# Side-chain substitutions in a minibinder against a *Priestia* PqqD family protein

Target, a PqqD family protein from *Priestia* (possibly one domain of it): MKQFIRNQDMEAVQLDSEWVILNTEAYTVTKINELGGCCWSLLENPCTIPSLIKSLQTDYHIEDELSFEDMESFLSELIKYGLIDYAN

Starting minibinder, 84 residues: MAFYIETKPLPVEEVLKDVLEGFKIKLSLVSGGKVKDVVFENGEYKVEFESESPQYFAKDSLEDLFEVFKRALKKIRKKLAAAQ

The predicted pose of the binder on its target:
């Protein structure tokens, strides 16, 4: 049961409905949509994929069926660019 | 609804310039289009693109974005100075 948490050294801002995240260690700029931004907010604390899916449905009122595989792929991209990490 | 994520390199030397061209570069990075010009009028920023219709941003939205860039660049300058 893997937990994920966002890295604290990122500079992030919401621009309209999207988020812009600057990684000052890797020298990258990342743009994510509103759905991803909700995950980014939740990942202030350690989360599992099932807990993220549940929180999106209950706290952000996402009515669509959210795929475990789609969430896993998204989180893998965030890890690839150093924006989040595994938590113990 | 689907997740969208796009990551690009931050062109540090160009973005560190504190002139109008650095302003356009920052906007081009986040908007996805090549910015031709930026005009402040009627309490908002009008962003003109080379190949797309203009976009309009609230004054505070773009200024918040620039503050985030300012903080990030300050961190980068510190790291570059420490690595000498």
């Amino acid at each position: 049961m893997k937990q994920f948490i966002r890295n604290q050294d990122m500079e992030a801002v919401q621009l309209d409905s999207e988020w812009v995240i600057l990684n000052t260690e890797a020298y990258t700029v990342t743009k994510i949509n509103e759905l991803g931004g909700c995950c980014w907010s939740l990942l202030e604390n350690p989360c599992t994929i099932p807990s993220l899916i549940k929180s999106l449905q209950t706290d952000y009122h996402i009515e669509d069926e959210l795929s475990f595989e789609d969430m896993e792929s998204f989180l893998s991209e965030l890890i690839k660019y150093g924006l989040i990490d595994y938590a113990n | 609804m689907a997740f969208y994520i796009e990551t690009k390199p931050l062109p540090v030397e160009e973005v560190l310039k504190d002139v109008l061209e650095g302003f356009k570069i920052k906007l081009s990075l986040v908007s996805g289009g090549k910015v031709k010009d930026v005009v402040f009028e009627n309490g908002e920023y009008k962003v003109e693109f080379e190949s797309e219709s203009p976009q309009y941003f609230a004054k505070d939205s773009l200024e918040d974005l620039f503050e985030v860039f300012k903080r990030a660049l300050k961190k980068i300058r510190k790291k570059l100075a420490a690595a000498q």

The site spanned the target's strands and adjoining helices. The binder's first strand and the following loop paired with the backbone of target residues Tyr27 to Asn33, while binder Phe3 and Ile5 lay against the helices around target Phe74. The binder's second and third helices covered a nonpolar strand surface formed by target Val13, Val20, Leu22 and Val29. At its edge, target Glu11 formed salt bridges with binder Arg71 and Lys75.

All structures, and all verdicts on whether binding rose, fell or held steady, came from computation rather than measurement. Each candidate carried one binder substitution and was compared with the current lead, initially the starting design.

## 1. p.Ala2Pro

Ala2, in the binder's N-terminal loop, made a backbone hydrogen bond to target Asn33. The proline candidate outperformed the starting design in silico and became the current lead. Pro2 kept that bond and added contacts with target Leu35 and Asp70, while binder Met1 reached target Phe74 and binder Arg71 settled against target Glu11. Extra nonpolar contact with Leu35 probably contributed.

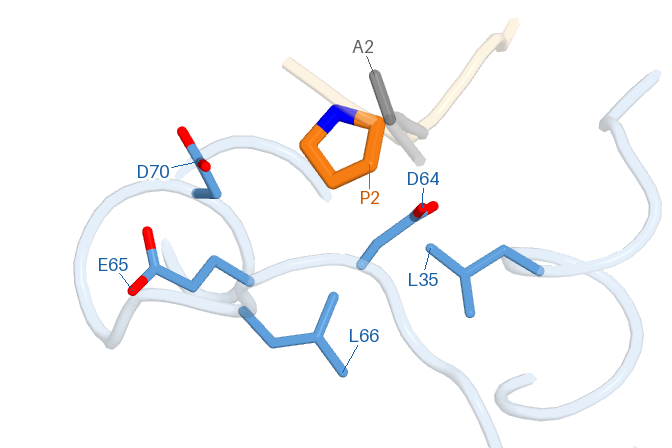
The p.Ala2Pro site, with the old side chain in gray, the new one in orange, and target residues including Leu35 and Asp70 in blue. Only one of the repeated predictions is pictured each time, with dashes for its possible hydrogen bonds; the text follows the consensus of the predictions, so the two can differ.

## 2. p.Asp64Arg

Asp64, in the binder's third helix, only grazed target Val13. With arginine there, the candidate outperformed the current lead in silico and replaced it. Arg64 was just as peripheral, so contacts did not explain the gain. Removing aspartate, a poor helix former whose charge may be unwelcome near an acidic target, was one possible cause.

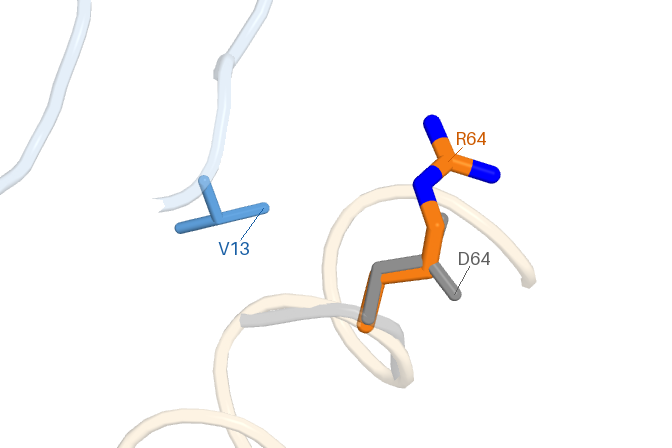
The p.Asp64Arg substitution beside target Val13.

## 3. p.Pro2Ile

Binder Pro2 touched target Leu35 and Asp70 and hydrogen-bonded through its backbone to Asn33. Isoleucine performed comparably in silico, and proline stayed. Ile2 preserved the bond and the Leu35 contact but not the one with Asp70, suggesting that reaching Leu35 mattered more than proline's ring.

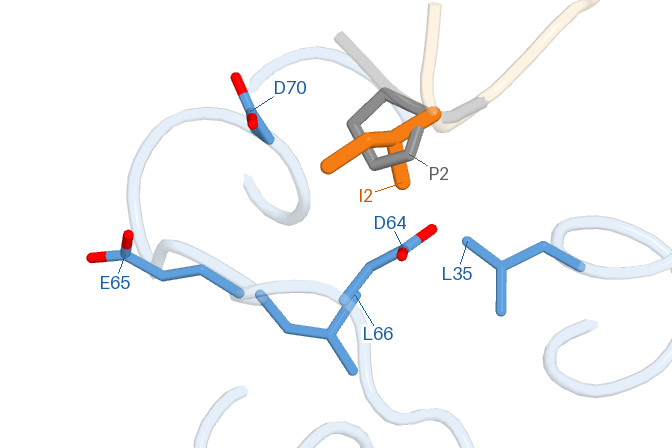
A view of p.Pro2Ile with target Leu35, Leu66 and Asp70.

## 4. p.Leu10Asn

Leu10, in the loop after the binder's first strand, shared a backbone hydrogen bond with target Tyr27 and rested against Tyr27, Thr28 and Val29. The candidate underperformed severely in silico and was dropped. No reliable bound arrangement emerged. A small polar amide was probably a poor replacement for leucine's nonpolar cover at the end of the paired strands.

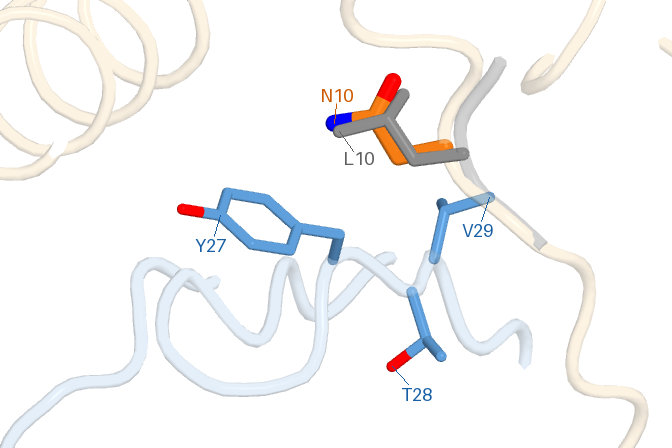
Target Tyr27, Thr28 and Val29 around p.Leu10Asn.

## 5. p.Ser31Leu

Ser31, in the binder's second helix, made marginal contact with target Lys31. Leucine outperformed serine in silico and was carried forward. It only brushed target Leu15 and Lys31, leaving the gain largely unexplained by contacts. Leucine's greater preference for helices may have steadied this segment.

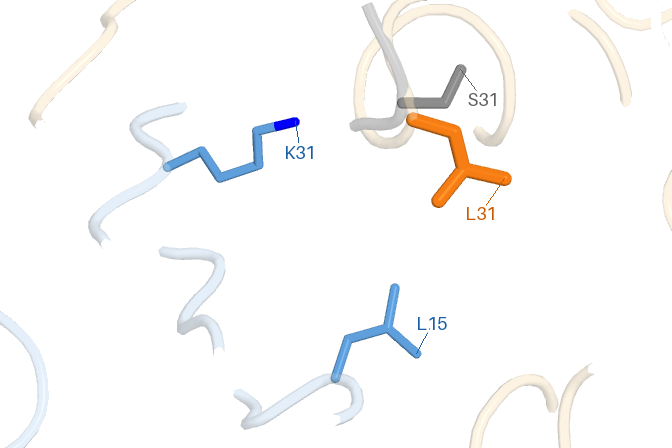
The p.Ser31Leu substitution with target Leu15 and Lys31.

## 6. p.Met1Ser

At the binder's N-terminus, Met1 lay against target Ser73 and Phe74. In silico, the serine candidate outperformed the current lead and took its place. Ser1 contacted target Asp70 instead. A small polar residue may have suited this acidic edge better than a long nonpolar one.

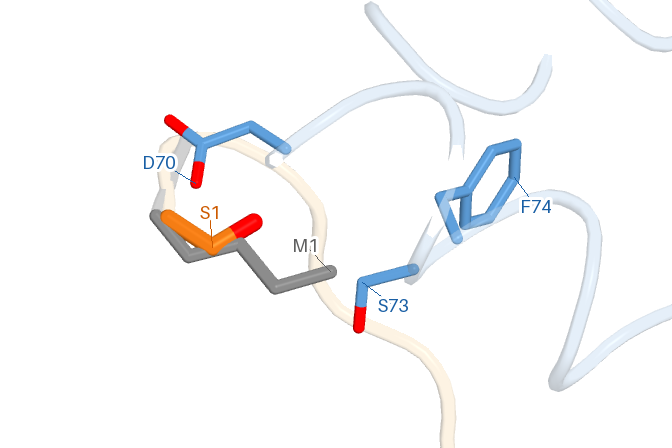
A close-up of p.Met1Ser with target Asp70, Ser73 and Phe74.

## 7. p.Leu65His

From the binder's third helix, Leu65 covered target Val13 and Val20. Histidine underperformed by a wide margin in silico, so leucine remained. The candidate could not be placed on the target with confidence. Two valine side chains offer no hydrogen-bonding partners, which probably made burying a polar ring costly.

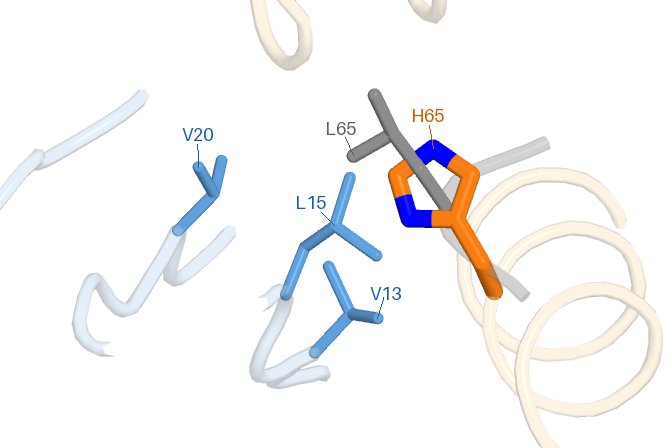
Target Val13, Leu15 and Val20 near p.Leu65His.

## 8. p.Val30Tyr

Val30, in the binder's second helix, touched target Val20 and made a backbone hydrogen bond to target Lys31. This candidate greatly underperformed the current lead in silico and was set aside. Tyr30 reached target Val20 and Leu22, but the hydrogen bond disappeared. The bulky ring may have displaced the helix from a position that valine allowed.

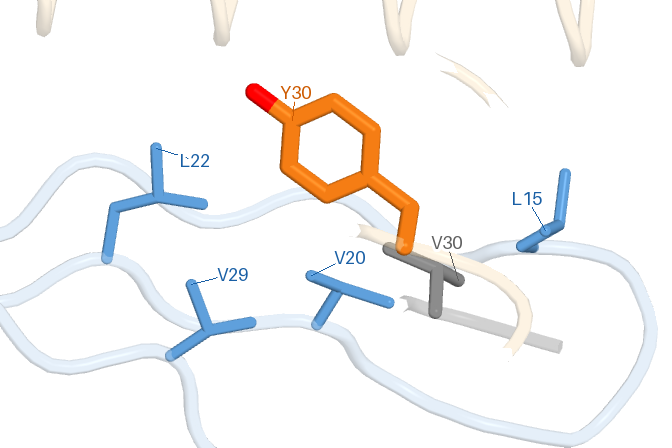
The p.Val30Tyr substitution among target Leu15, Val20, Leu22 and Val29.

## 9. p.Val68Phe

Val68, in the binder's third helix, sat against target Glu11, Ala12, Val13 and Leu22. Phenylalanine underperformed in silico and was not retained. It kept those contacts and added target Val20, while binder Tyr4 gained target Lys31 and Ile32. However, binder Leu65 lost Val20, binder Phe57 lost target Asp16, and binder Leu10 exchanged target Thr28 for Leu22. The larger side chain apparently rearranged an already well-fitted surface.

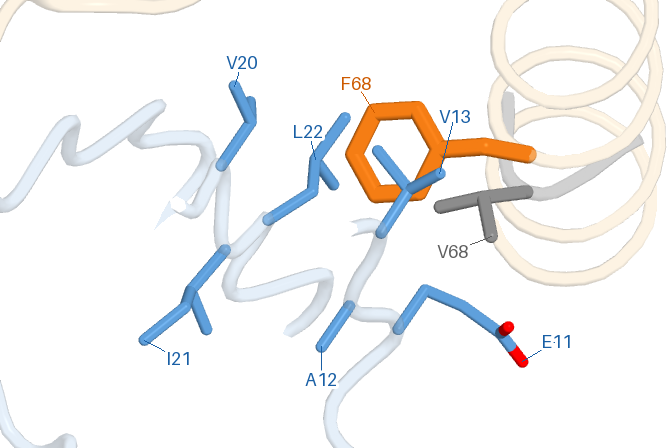
A view of p.Val68Phe with target Glu11, Val13, Val20 and Leu22.

## 10. p.Phe3Lys

Phe3, in the binder's N-terminal loop, nestled among target Leu35, Gly36, Cys39, Asp70, Met71 and Phe74. The lysine candidate underperformed drastically in silico and was discarded. Its position on the target was uncertain. Lysine probably could not fill this largely nonpolar pocket as the ring had, and burying its charge would be costly even near Asp70.

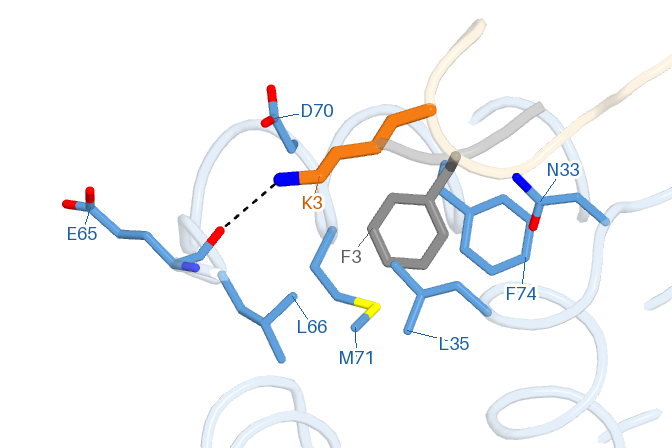
The p.Phe3Lys site with target Leu35, Asp70, Met71 and Phe74.

## 11. p.Lys26Leu

Lys26, in the binder's second helix, had no persistent contact with the target. The leucine candidate strongly outperformed the current lead in silico and succeeded it. Leu26 met target Val29, and binder Lys75 gained a hydrogen bond to the backbone of target Asp9. Meanwhile, binder Leu10, Phe69 and Arg71 lost packing against target Val29, Leu22 and Glu11, respectively. Replacing a charge with a nonpolar group beside Val29 likely extended the hydrophobic center of the interface.

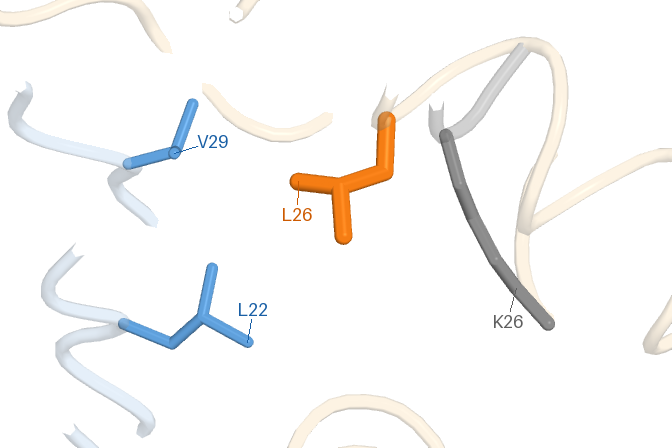
Target Val29 beside p.Lys26Leu.

## 12. p.Thr7Val

Thr7, in the binder's first strand, contacted target Thr28 and Tyr81 and hydrogen-bonded to Thr30. Valine roughly matched it in silico, leaving the current lead unchanged. Val7 touched the same residues without the hydrogen bond, and binder Ile5 lost contact with target Phe74 and Leu78. Valine's similar branched shape may have made the hydroxyl dispensable.

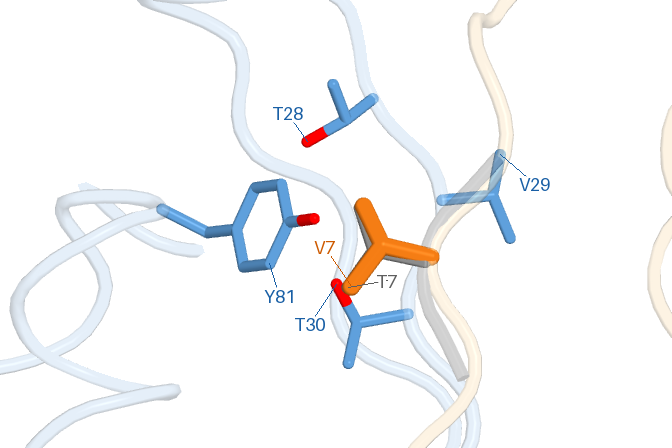
A close-up of p.Thr7Val with target Thr28, Val29, Thr30 and Tyr81.

## 13. p.Arg64Lys

Binder Arg64 skimmed target Val13 and Gln14 from the third helix. Lysine made no clear difference in silico, so arginine was kept. Lys64 had only glancing contact with Val13, consistent with a peripheral position that did not need arginine's guanidinium group.

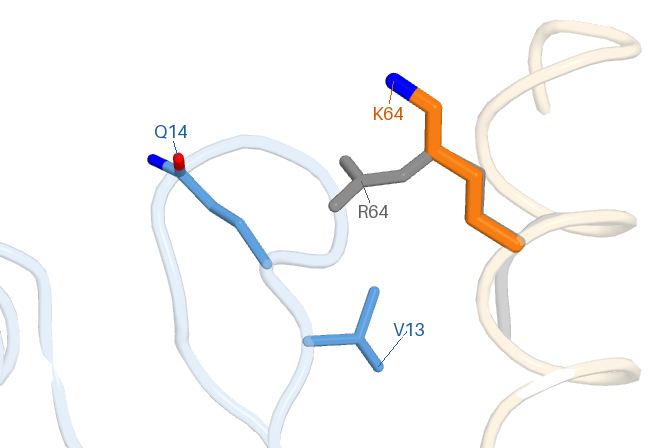
The p.Arg64Lys substitution near target Val13 and Gln14.

## 14. p.Phe57Tyr

Phe57, in the binder's fourth strand, leaned on target Leu15 and Asp16. The candidate was on a par with the current lead in silico and was not adopted. Tyr57 had the same partners, suggesting that the shared ring did the work and the hydroxyl added little.

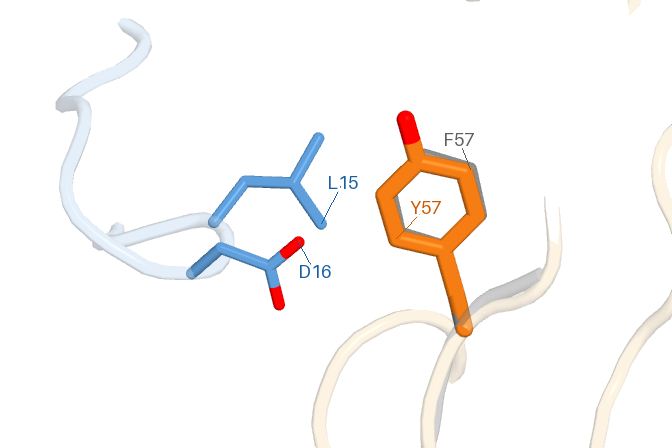
Target Leu15 and Asp16 alongside p.Phe57Tyr.

## 15. p.Leu29Met

Binder Leu29, in the second helix, touched target Val29. In silico, methionine fared about as well, and leucine stayed. Met29 maintained the contact, while binder Leu10 shifted from target Thr28 to Val29. Either of these similarly sized nonpolar side chains appeared adequate.

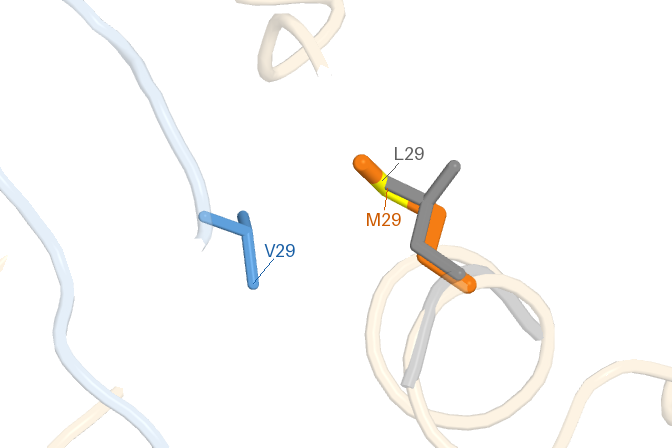
A view of p.Leu29Met with target Val29.

## 16. p.Arg64His

Binder Arg64 lay at the fringe of target Val13 and Gln14. The histidine candidate came out about level in silico, and the current lead stood. His64 rested more fully against Val13 without evident benefit. The similarity of arginine, lysine and mostly neutral histidine suggested that losing aspartate had mattered more than gaining a positive charge.

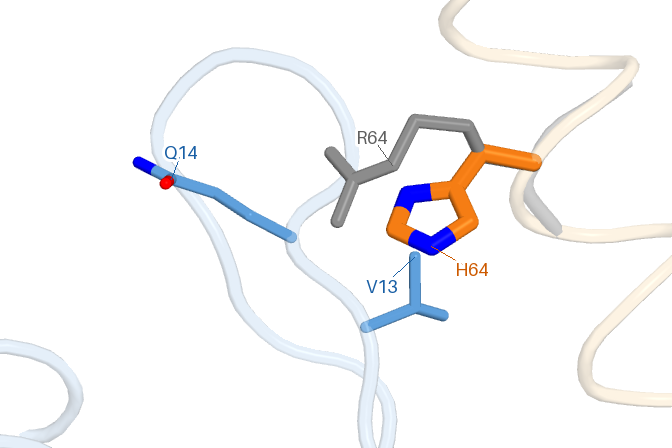
The p.Arg64His site with target Val13 and Gln14.

## 17. p.Leu10Phe

In the current lead, Leu10 contacted target Thr28 and retained its backbone hydrogen bond with target Tyr27. Phenylalanine performed much like leucine in silico and was not carried forward. Phe10 kept both interactions and also lay against Tyr27. Taken with the asparagine result, this suggested that hydrophobic bulk mattered here more than exact shape.

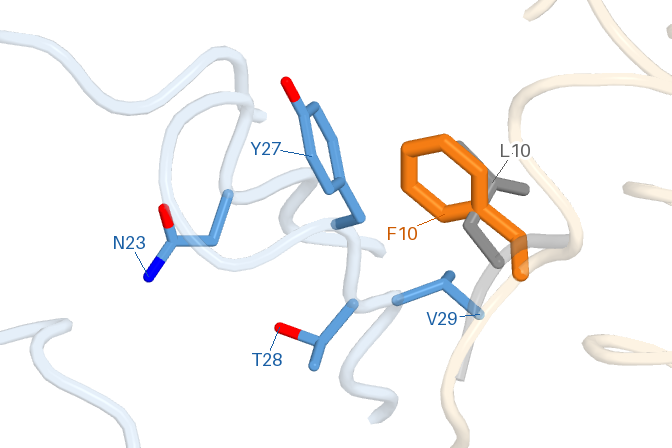
Target Asn23, Tyr27, Thr28 and Val29 around p.Leu10Phe.

## Final design and target preferences

The best design in the series: SPFYIETKPLPVEEVLKDVLEGFKILLSLVLGGKVKDVVFENGEYKVEFESESPQYFAKDSLERLFEVFKRALKKIRKKLAAAQ

It combined p.Met1Ser, p.Ala2Pro, p.Lys26Leu, p.Ser31Leu and p.Asp64Arg. It far outperformed the starting design in silico, and its interface was predicted with confidence.

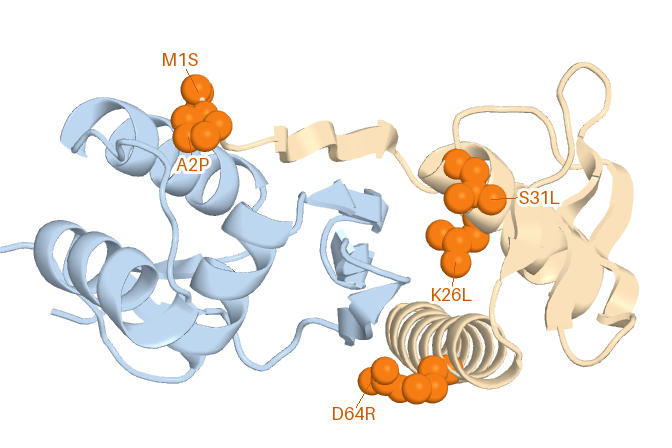
The whole final complex, with the target in pale blue, the binder in pale orange, and side chains that differ from the start as orange spheres.

The predictions favored a binder that paired with the target's Tyr27 to Asn33 backbone and placed nonpolar side chains on both sides of it. Toward the target's helices, this meant phenylalanine at binder position 3, with proline or isoleucine at 2 and serine rather than methionine at 1. Over the target's strands, it meant leucine at binder positions 26 and 65, leucine or methionine at 29, leucine or phenylalanine at 10, and compact valines at 30 and 68.

Elsewhere on the binder, the predictions preferred leucine to serine at 31 and accepted threonine or valine at 7, phenylalanine or tyrosine at 57, and arginine, lysine or histidine at 64. They disfavored aspartate at 64, the polar or charged residues examined at 3, 10, 26 and 65, and large aromatic rings at 30 and 68.